# A nanobody against Trichoderma hydrophobin

The starting design is a nanobody (VHH) modeled with its CDR loops and part of its framework against a largely nonpolar face of a hydrophobin from Trichoderma. All structures here are predicted, and every binding outcome is inferred from them rather than measured.

Target sequence: MKMNMKVLILTGILTARAVAYDPCPTENQGVALCCRLVSGEVGVDCGFVVGEIANITLFEEACQEDNAVPRCCQDLVLGFGINCTDPVGLDN

Starting design: QVQLQESGGGLVQPGGSLRLSCAASGSLSSNSLMGWYRQAPGKQREQVATILSDGDAFYADSVKGRFTISRDNAKNTVYLQMNSLKPEDTAVYYCNAILPYEGGYTDESWGQGTQVTVSS

Predicted complex (target, then binder):
Amino acid sequence: MKMNMKVLILTGILTARAVAYDPCPTENQGVALCCRLVSGEVGVDCGFVVGEIANITLFEEACQEDNAVPRCCQDLVLGFGINCTDPVGLDN
Amino acid sequence: QVQLQESGGGLVQPGGSLRLSCAASGSLSSNSLMGWYRQAPGKQREQVATILSDGDAFYADSVKGRFTISRDNAKNTVYLQMNSLKPEDTAVYYCNAILPYEGGYTDESWGQGTQVTVSS
């Protein structure tokens, strides 16, 4: 027996998609980095994240391989993360 | 636009000391980072020490305990006190500034370098 799909599909229930994780949504702080030290808004000994980061746990795990923490920064200059904030999903 | 001028390099015996200075002309942005890098012949330029605007300092492992970075904000000057110098500290030492500005603009400036030679 085929269900009448026009009602359920047209209401968007079947077309709803999980919102993709955006770790760094804040304007001008969109660069995802792993930093070994943090001092205020500056990350120290930072690098770009290697691999996919589909959630905060994966982001943290990717950085932990280098003994680092995830940050969201404006820029990476000479190994420093500039104007950084916490990624989405971290506990304060 | 910031211009950087290093001074204080020279020839010194192993175990000796030198103090490098880097004077900045022009306006420094808030949250500016200043530091010292060095390059020996045939090697890549490497970070030596960096000081944040709040005075927090970070050092390469090879110089920890021997070198001290400091800044005098009234003179727009950064210093590198180098103690217990070794032949492997021989290099051209460059001053650097990283200047973040509002609106997401980040500027980077370098001095011309000063030679430090540690030899018997």

Numbering runs sequentially along each chain, and residues belong to the binder unless marked as the target's. L33 lies against target V42, F80 and I82, flanked by T50 on target F80 and L52 on target V42. F58 covers target L37 and V44, while Y37, I98, E108 and W110 gather around target L78. I98 also reaches target V77 and, with P100, target I82. Hydrogen bonds link D56 to target S39, and T106 and the G104 backbone to target Q74.

## CDR3 near target I82 and Q74

Modeling suggests that, with P100Y, the binder gains affinity. Proline meets only target I82, whereas tyrosine also lies along target E41 and N83 and hydrogen-bonds to that glutamate. The Y105 backbone gains a bond to target Q74. A ring with a polar tip plausibly suits this border between nonpolar and polar surface. The mutant becomes the working design.

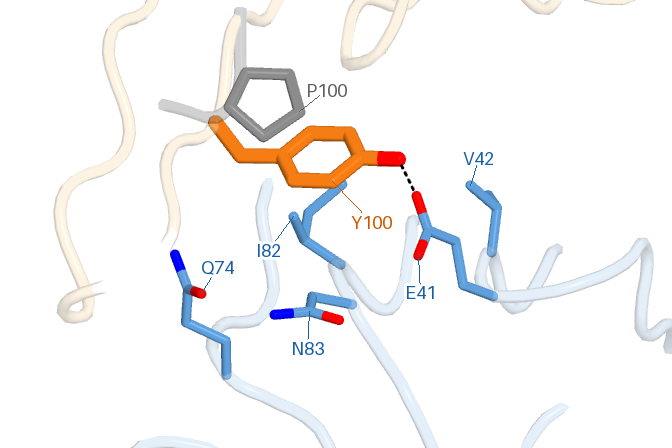
P100Y beside target E41, I82 and N83, with the old side chain gray, the new one orange and target residues blue. Each close-up shows one of several predicted models, with close polar atoms joined by dashes; some don't hold up in repeat predictions, and the text doesn't count them.

The prediction for Y100R with T106I is much looser binding than in the working design. Y100 had hydrogen-bonded to target E41, and T106 to target Q74 and D75. The mutant cannot be placed reliably, so its contacts are unknown and neither substitution can be singled out.

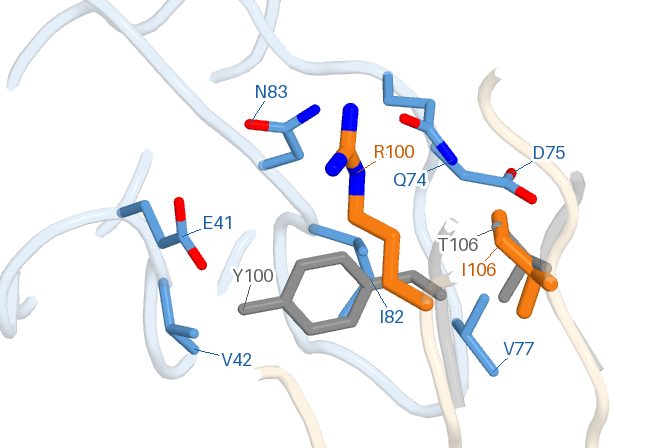
Y100R and T106I laid onto the earlier pose, near target E41, Q74 and D75.

## CDR1 and CDR2 near target F80

The binder is changed by T50I, and predicted binding is impaired. Threonine rests on target F80, but isoleucine meets target I82 in a different binding pose. The larger side chain may not fit the original arrangement.

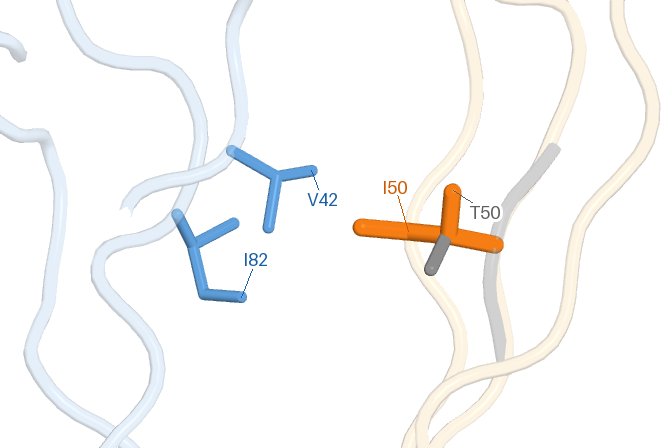
T50I near target V42 and I82, with the old binder laid onto the new pose.

Modeling suggests that, with L33V, the binder roughly retains its affinity. Valine keeps target V42 and F80 but falls short of target I82, and I98 loses target L78. A shorter nonpolar residue seems tolerable, though the working design keeps leucine.

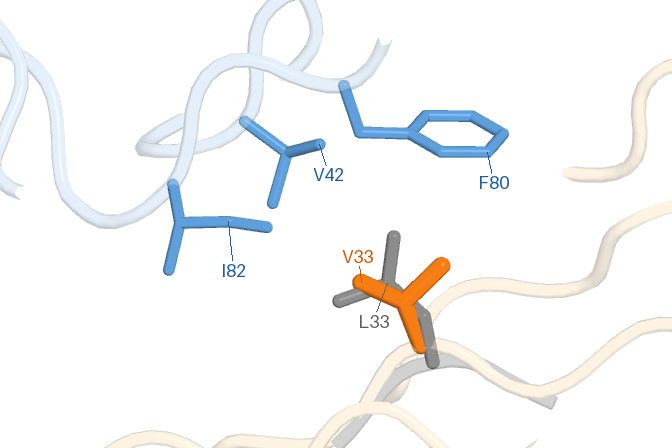
L33V against target V42, F80 and I82.

## Along the CDR3 loop

The modeled complex suggests that N96V with Y100Q greatly loosens binding. Position 96 only grazes target L78 either way. Glutamine keeps target I82 but gives up target E41 and N83, and Y105 and T106 lose their bonds to target Q74. The contacts point toward position 100, although the substitutions are not tested separately.

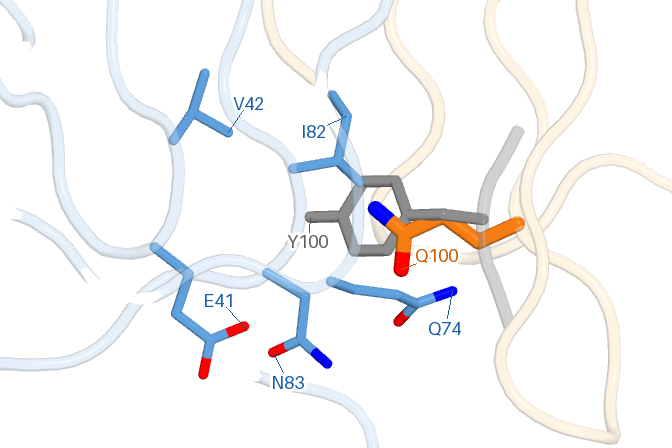
Y100Q near target E41, Q74, I82 and N83.

The binder is changed by L99V and T106I, with no net effect on predicted binding. Neither residue at 99 holds a steady target contact. Isoleucine at 106 trades hydrogen bonds for packing against target Q74, D75, V77 and I82, which may compensate. The backbone bond to target Q74 passes from Y105 to G104, and I98 loses target L78. Neither substitution is kept.

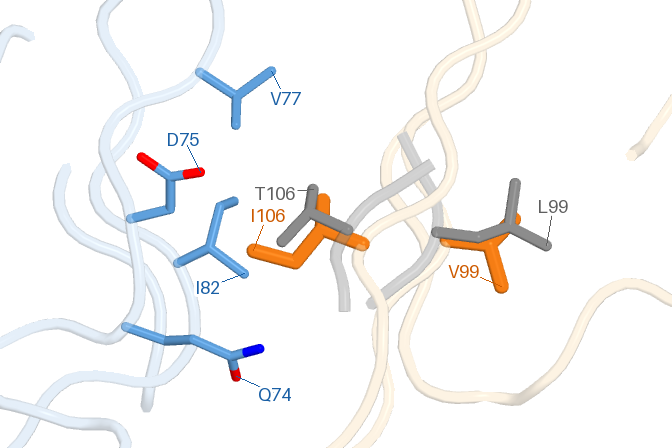
T106I and L99V, with target Q74, D75, V77 and I82.

Modeling suggests that, with Y100F and T106R, the binder loses much of its affinity. Phenylalanine lacks the hydroxyl for bonding to target E41, and arginine is far longer than the threonine beside target Q74 and D75. Either could matter, but no dependable pose emerges to tell.

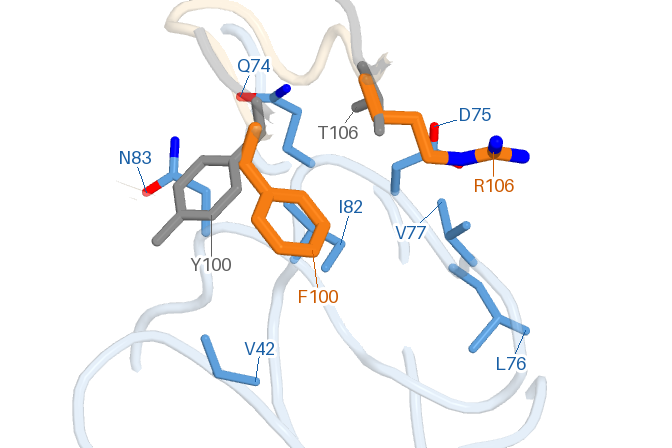
Y100F and T106R laid onto the earlier pose, near target Q74, D75 and I82.

The modeled complex suggests that Y105R with E108V tightens binding. Arginine makes no lasting contact where the Y105 backbone had bonded to target Q74. Valine only brushes target V77 and L78, where glutamate had leaned on the latter. These contacts do not explain the gain, though removing a charge beside nonpolar surface may help. Both substitutions join the working design.

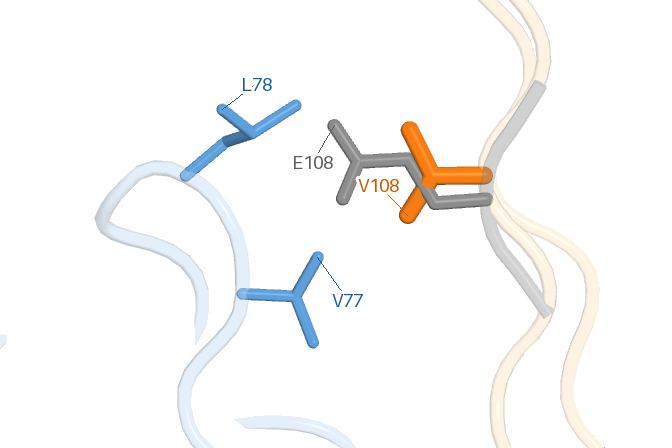
E108V beside target V77 and L78.

This updated binder is changed by Y100R and T106I, and the expected result is weaker binding. Arginine forms a salt bridge with target E41, hydrogen-bonds to target N83 and keeps target I82. Isoleucine meets target Q74 and I82 in place of threonine's bond to target D75 and contact with target V77. The Y101 backbone also loses a bond to target Q74, and the new contacts apparently fail to cover the losses.

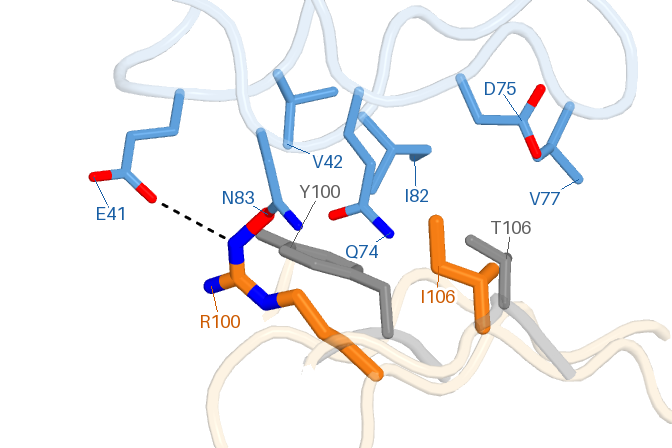
Y100R and T106I among target E41, Q74, D75, I82 and N83.

Modeling suggests that, with Y100L, the binder loses affinity. Of tyrosine's partners, leucine keeps only target I82. I98 gains target F80 and T106 gains target I82, but L33 and L52 leave target V42, and Y101 loses its bond to target Q74. Nonpolar contact alone seems insufficient at 100.

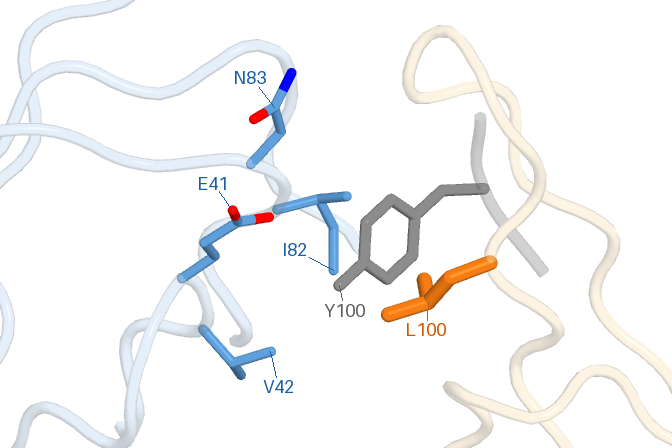
Y100L near target E41, V42, I82 and N83.

## The nonpolar patch and its polar rim

The prediction for I98M with E102L is much looser binding. I98 had rested against target V77 and L78, while E102 only skimmed target Q74 and N83. Losing isoleucine's branched shape is a possible cause, but the mutant's placement is too uncertain to assign blame.

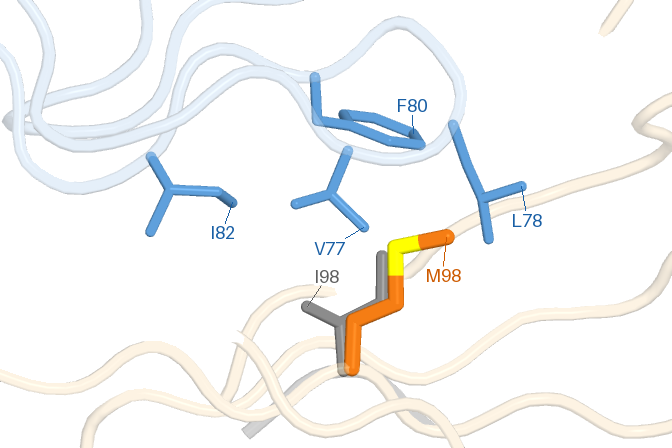
I98M laid onto the earlier pose, near target V77, L78, F80 and I82.

The binder is changed by V108S, and computed binding is impaired. Both side chains make only glancing contact with target V77 and L78, but T106 loses its hydrogen bond to target D75. A nonpolar residue may suit these neighbors better, or valine may help hold the loop in position.

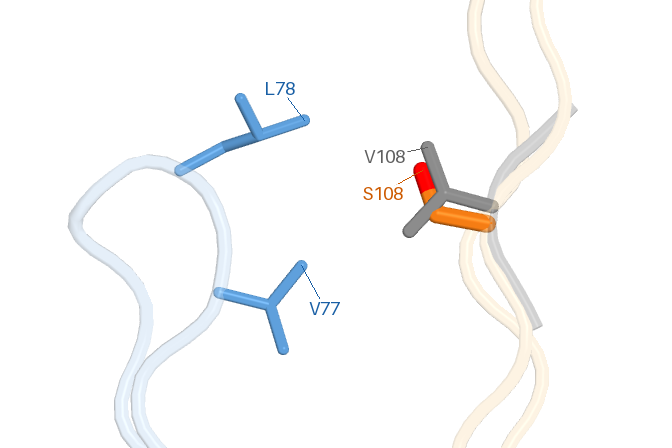
V108S beside target V77 and L78.

Modeling suggests that, with I98Y and Y100W, affinity falls sharply. Tyrosine at 98 bonds to target D75 and meets target V77 and I82, but leaves target L78. Tryptophan keeps the bond to target E41 and lies against target V42, I82 and N83. F58 exchanges target L37 and S39 for target F80, and Y101 loses its bond to target Q74. The combined bulk may displace the surrounding interface.

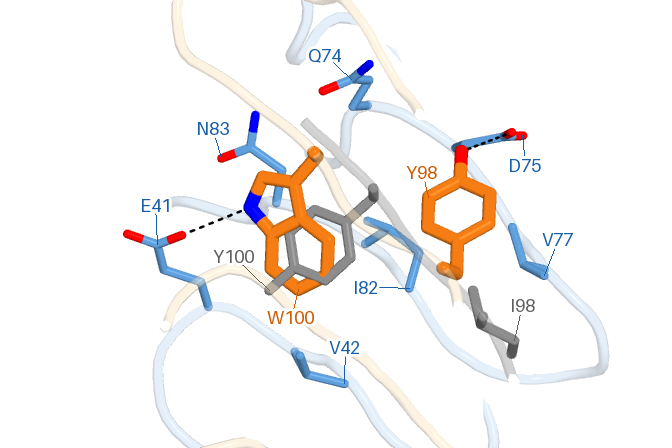
Y100W and I98Y among target E41, V42, D75, V77 and I82.

The modeled complex suggests that L33F with F58W loosens binding. Phenylalanine at 33 meets target V42, F80 and I82 just as leucine does, while tryptophan at 58 keeps target V44 but loses target L37 and S39. The visible loss is at 58, though either enlargement could contribute.

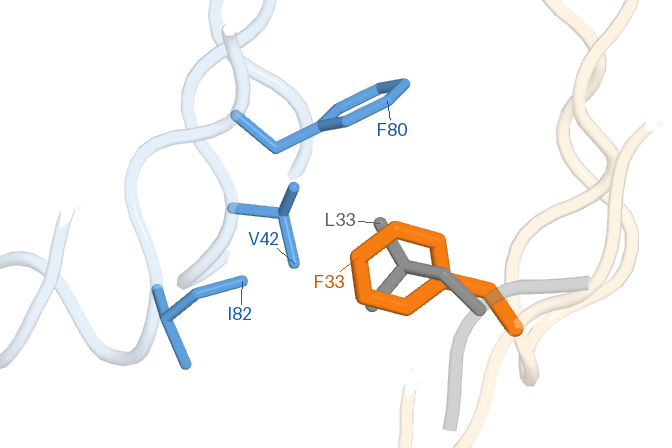
L33F against target V42, F80 and I82.

The binder is changed by I98S and G103H, and predicted binding is severely impaired. Serine removes nonpolar bulk facing target V77 and L78, and histidine replaces a glycine whose backbone bonds to target Q74. Both are plausible costs, but there is no trustworthy pose in which to check them.

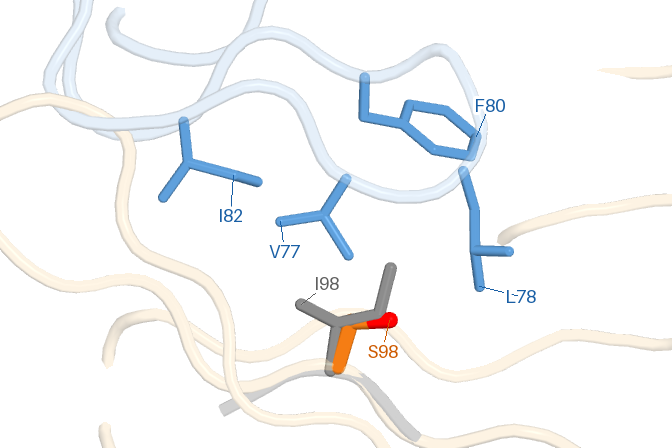
I98S laid onto the earlier pose, near target V77, L78, F80 and I82.

Modeling suggests that, with Y100R alone, the binder loses a great deal of affinity. Arginine makes a salt bridge with target E41 and contacts target I82 and N83, while Y101 loses its bond to target Q74. Charge pairing apparently cannot replace the tyrosine ring, though the contacts do not fully explain so large a drop. The loss is milder when T106I accompanies it in the same working design.

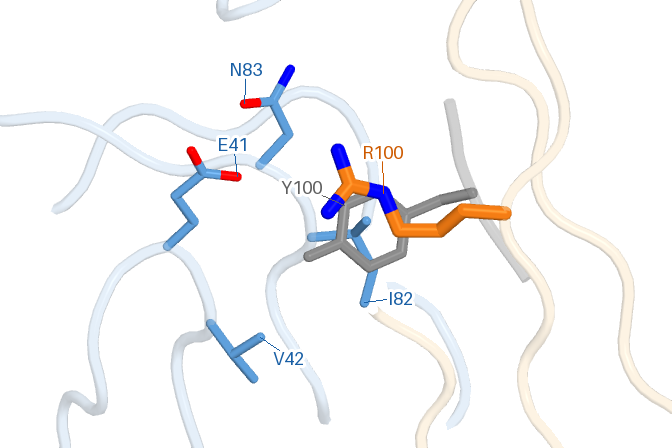
Y100R near target E41, V42, I82 and N83.

The modeled complex suggests that G104Q leaves binding essentially unchanged. The bond to target Q74 survives, presumably because it uses the backbone. Y100 gains target V42 and F58 loses target S39. The working design keeps glycine.

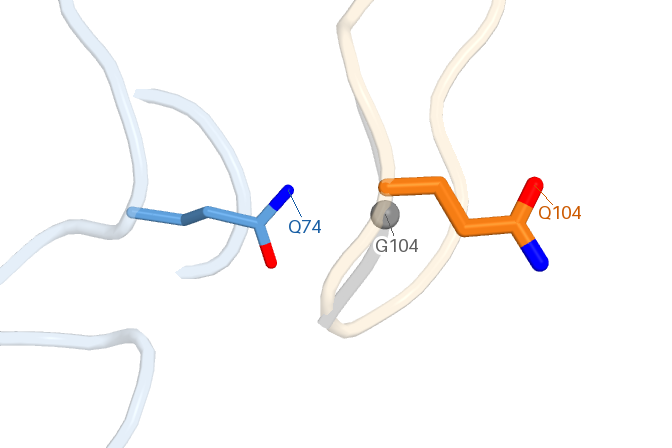
G104Q beside target Q74.

## The whole interface

The best design carries P100Y, Y105R and E108V. It is predicted to bind far better than the starting design, with moderate confidence in the modeled interface.

Final design: QVQLQESGGGLVQPGGSLRLSCAASGSLSSNSLMGWYRQAPGKQREQVATILSDGDAFYADSVKGRFTISRDNAKNTVYLQMNSLKPEDTAVYYCNAILYYEGGRTDVSWGQGTQVTVSS

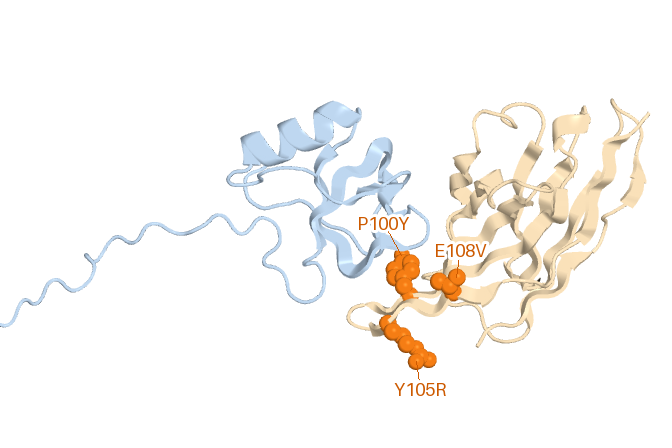
The final complex, with the target pale blue, the binder pale orange and the side chains changed by P100Y, Y105R and E108V as orange spheres.

The predictions favor a binder that covers the target's nonpolar patch and hydrogen-bonds around its rim. L33, T50, L52 and F58 cover target L37, V42, V44, F80 and I82, while Y37, I98 and W110 surround target L78. Tyrosine is the preferred residue among those tried at 100, combining a ring against target I82 with a hydrogen bond to target E41. At the rim, D56 bonds to target S39, T106 to target D75, and the backbone of Y101, G103 and G104 to target Q74. Valine is favored over serine at 108, and its pairing with R105 improves on the original residues.

The models tolerate valine at 33, glutamine at 104, and L99V with T106I. They argue against isoleucine at 50, leucine or arginine at 100, and enlarging 33 and 58 together. Isoleucine is the safest choice at 98, since every replacement fares much worse, although each comes with a second substitution.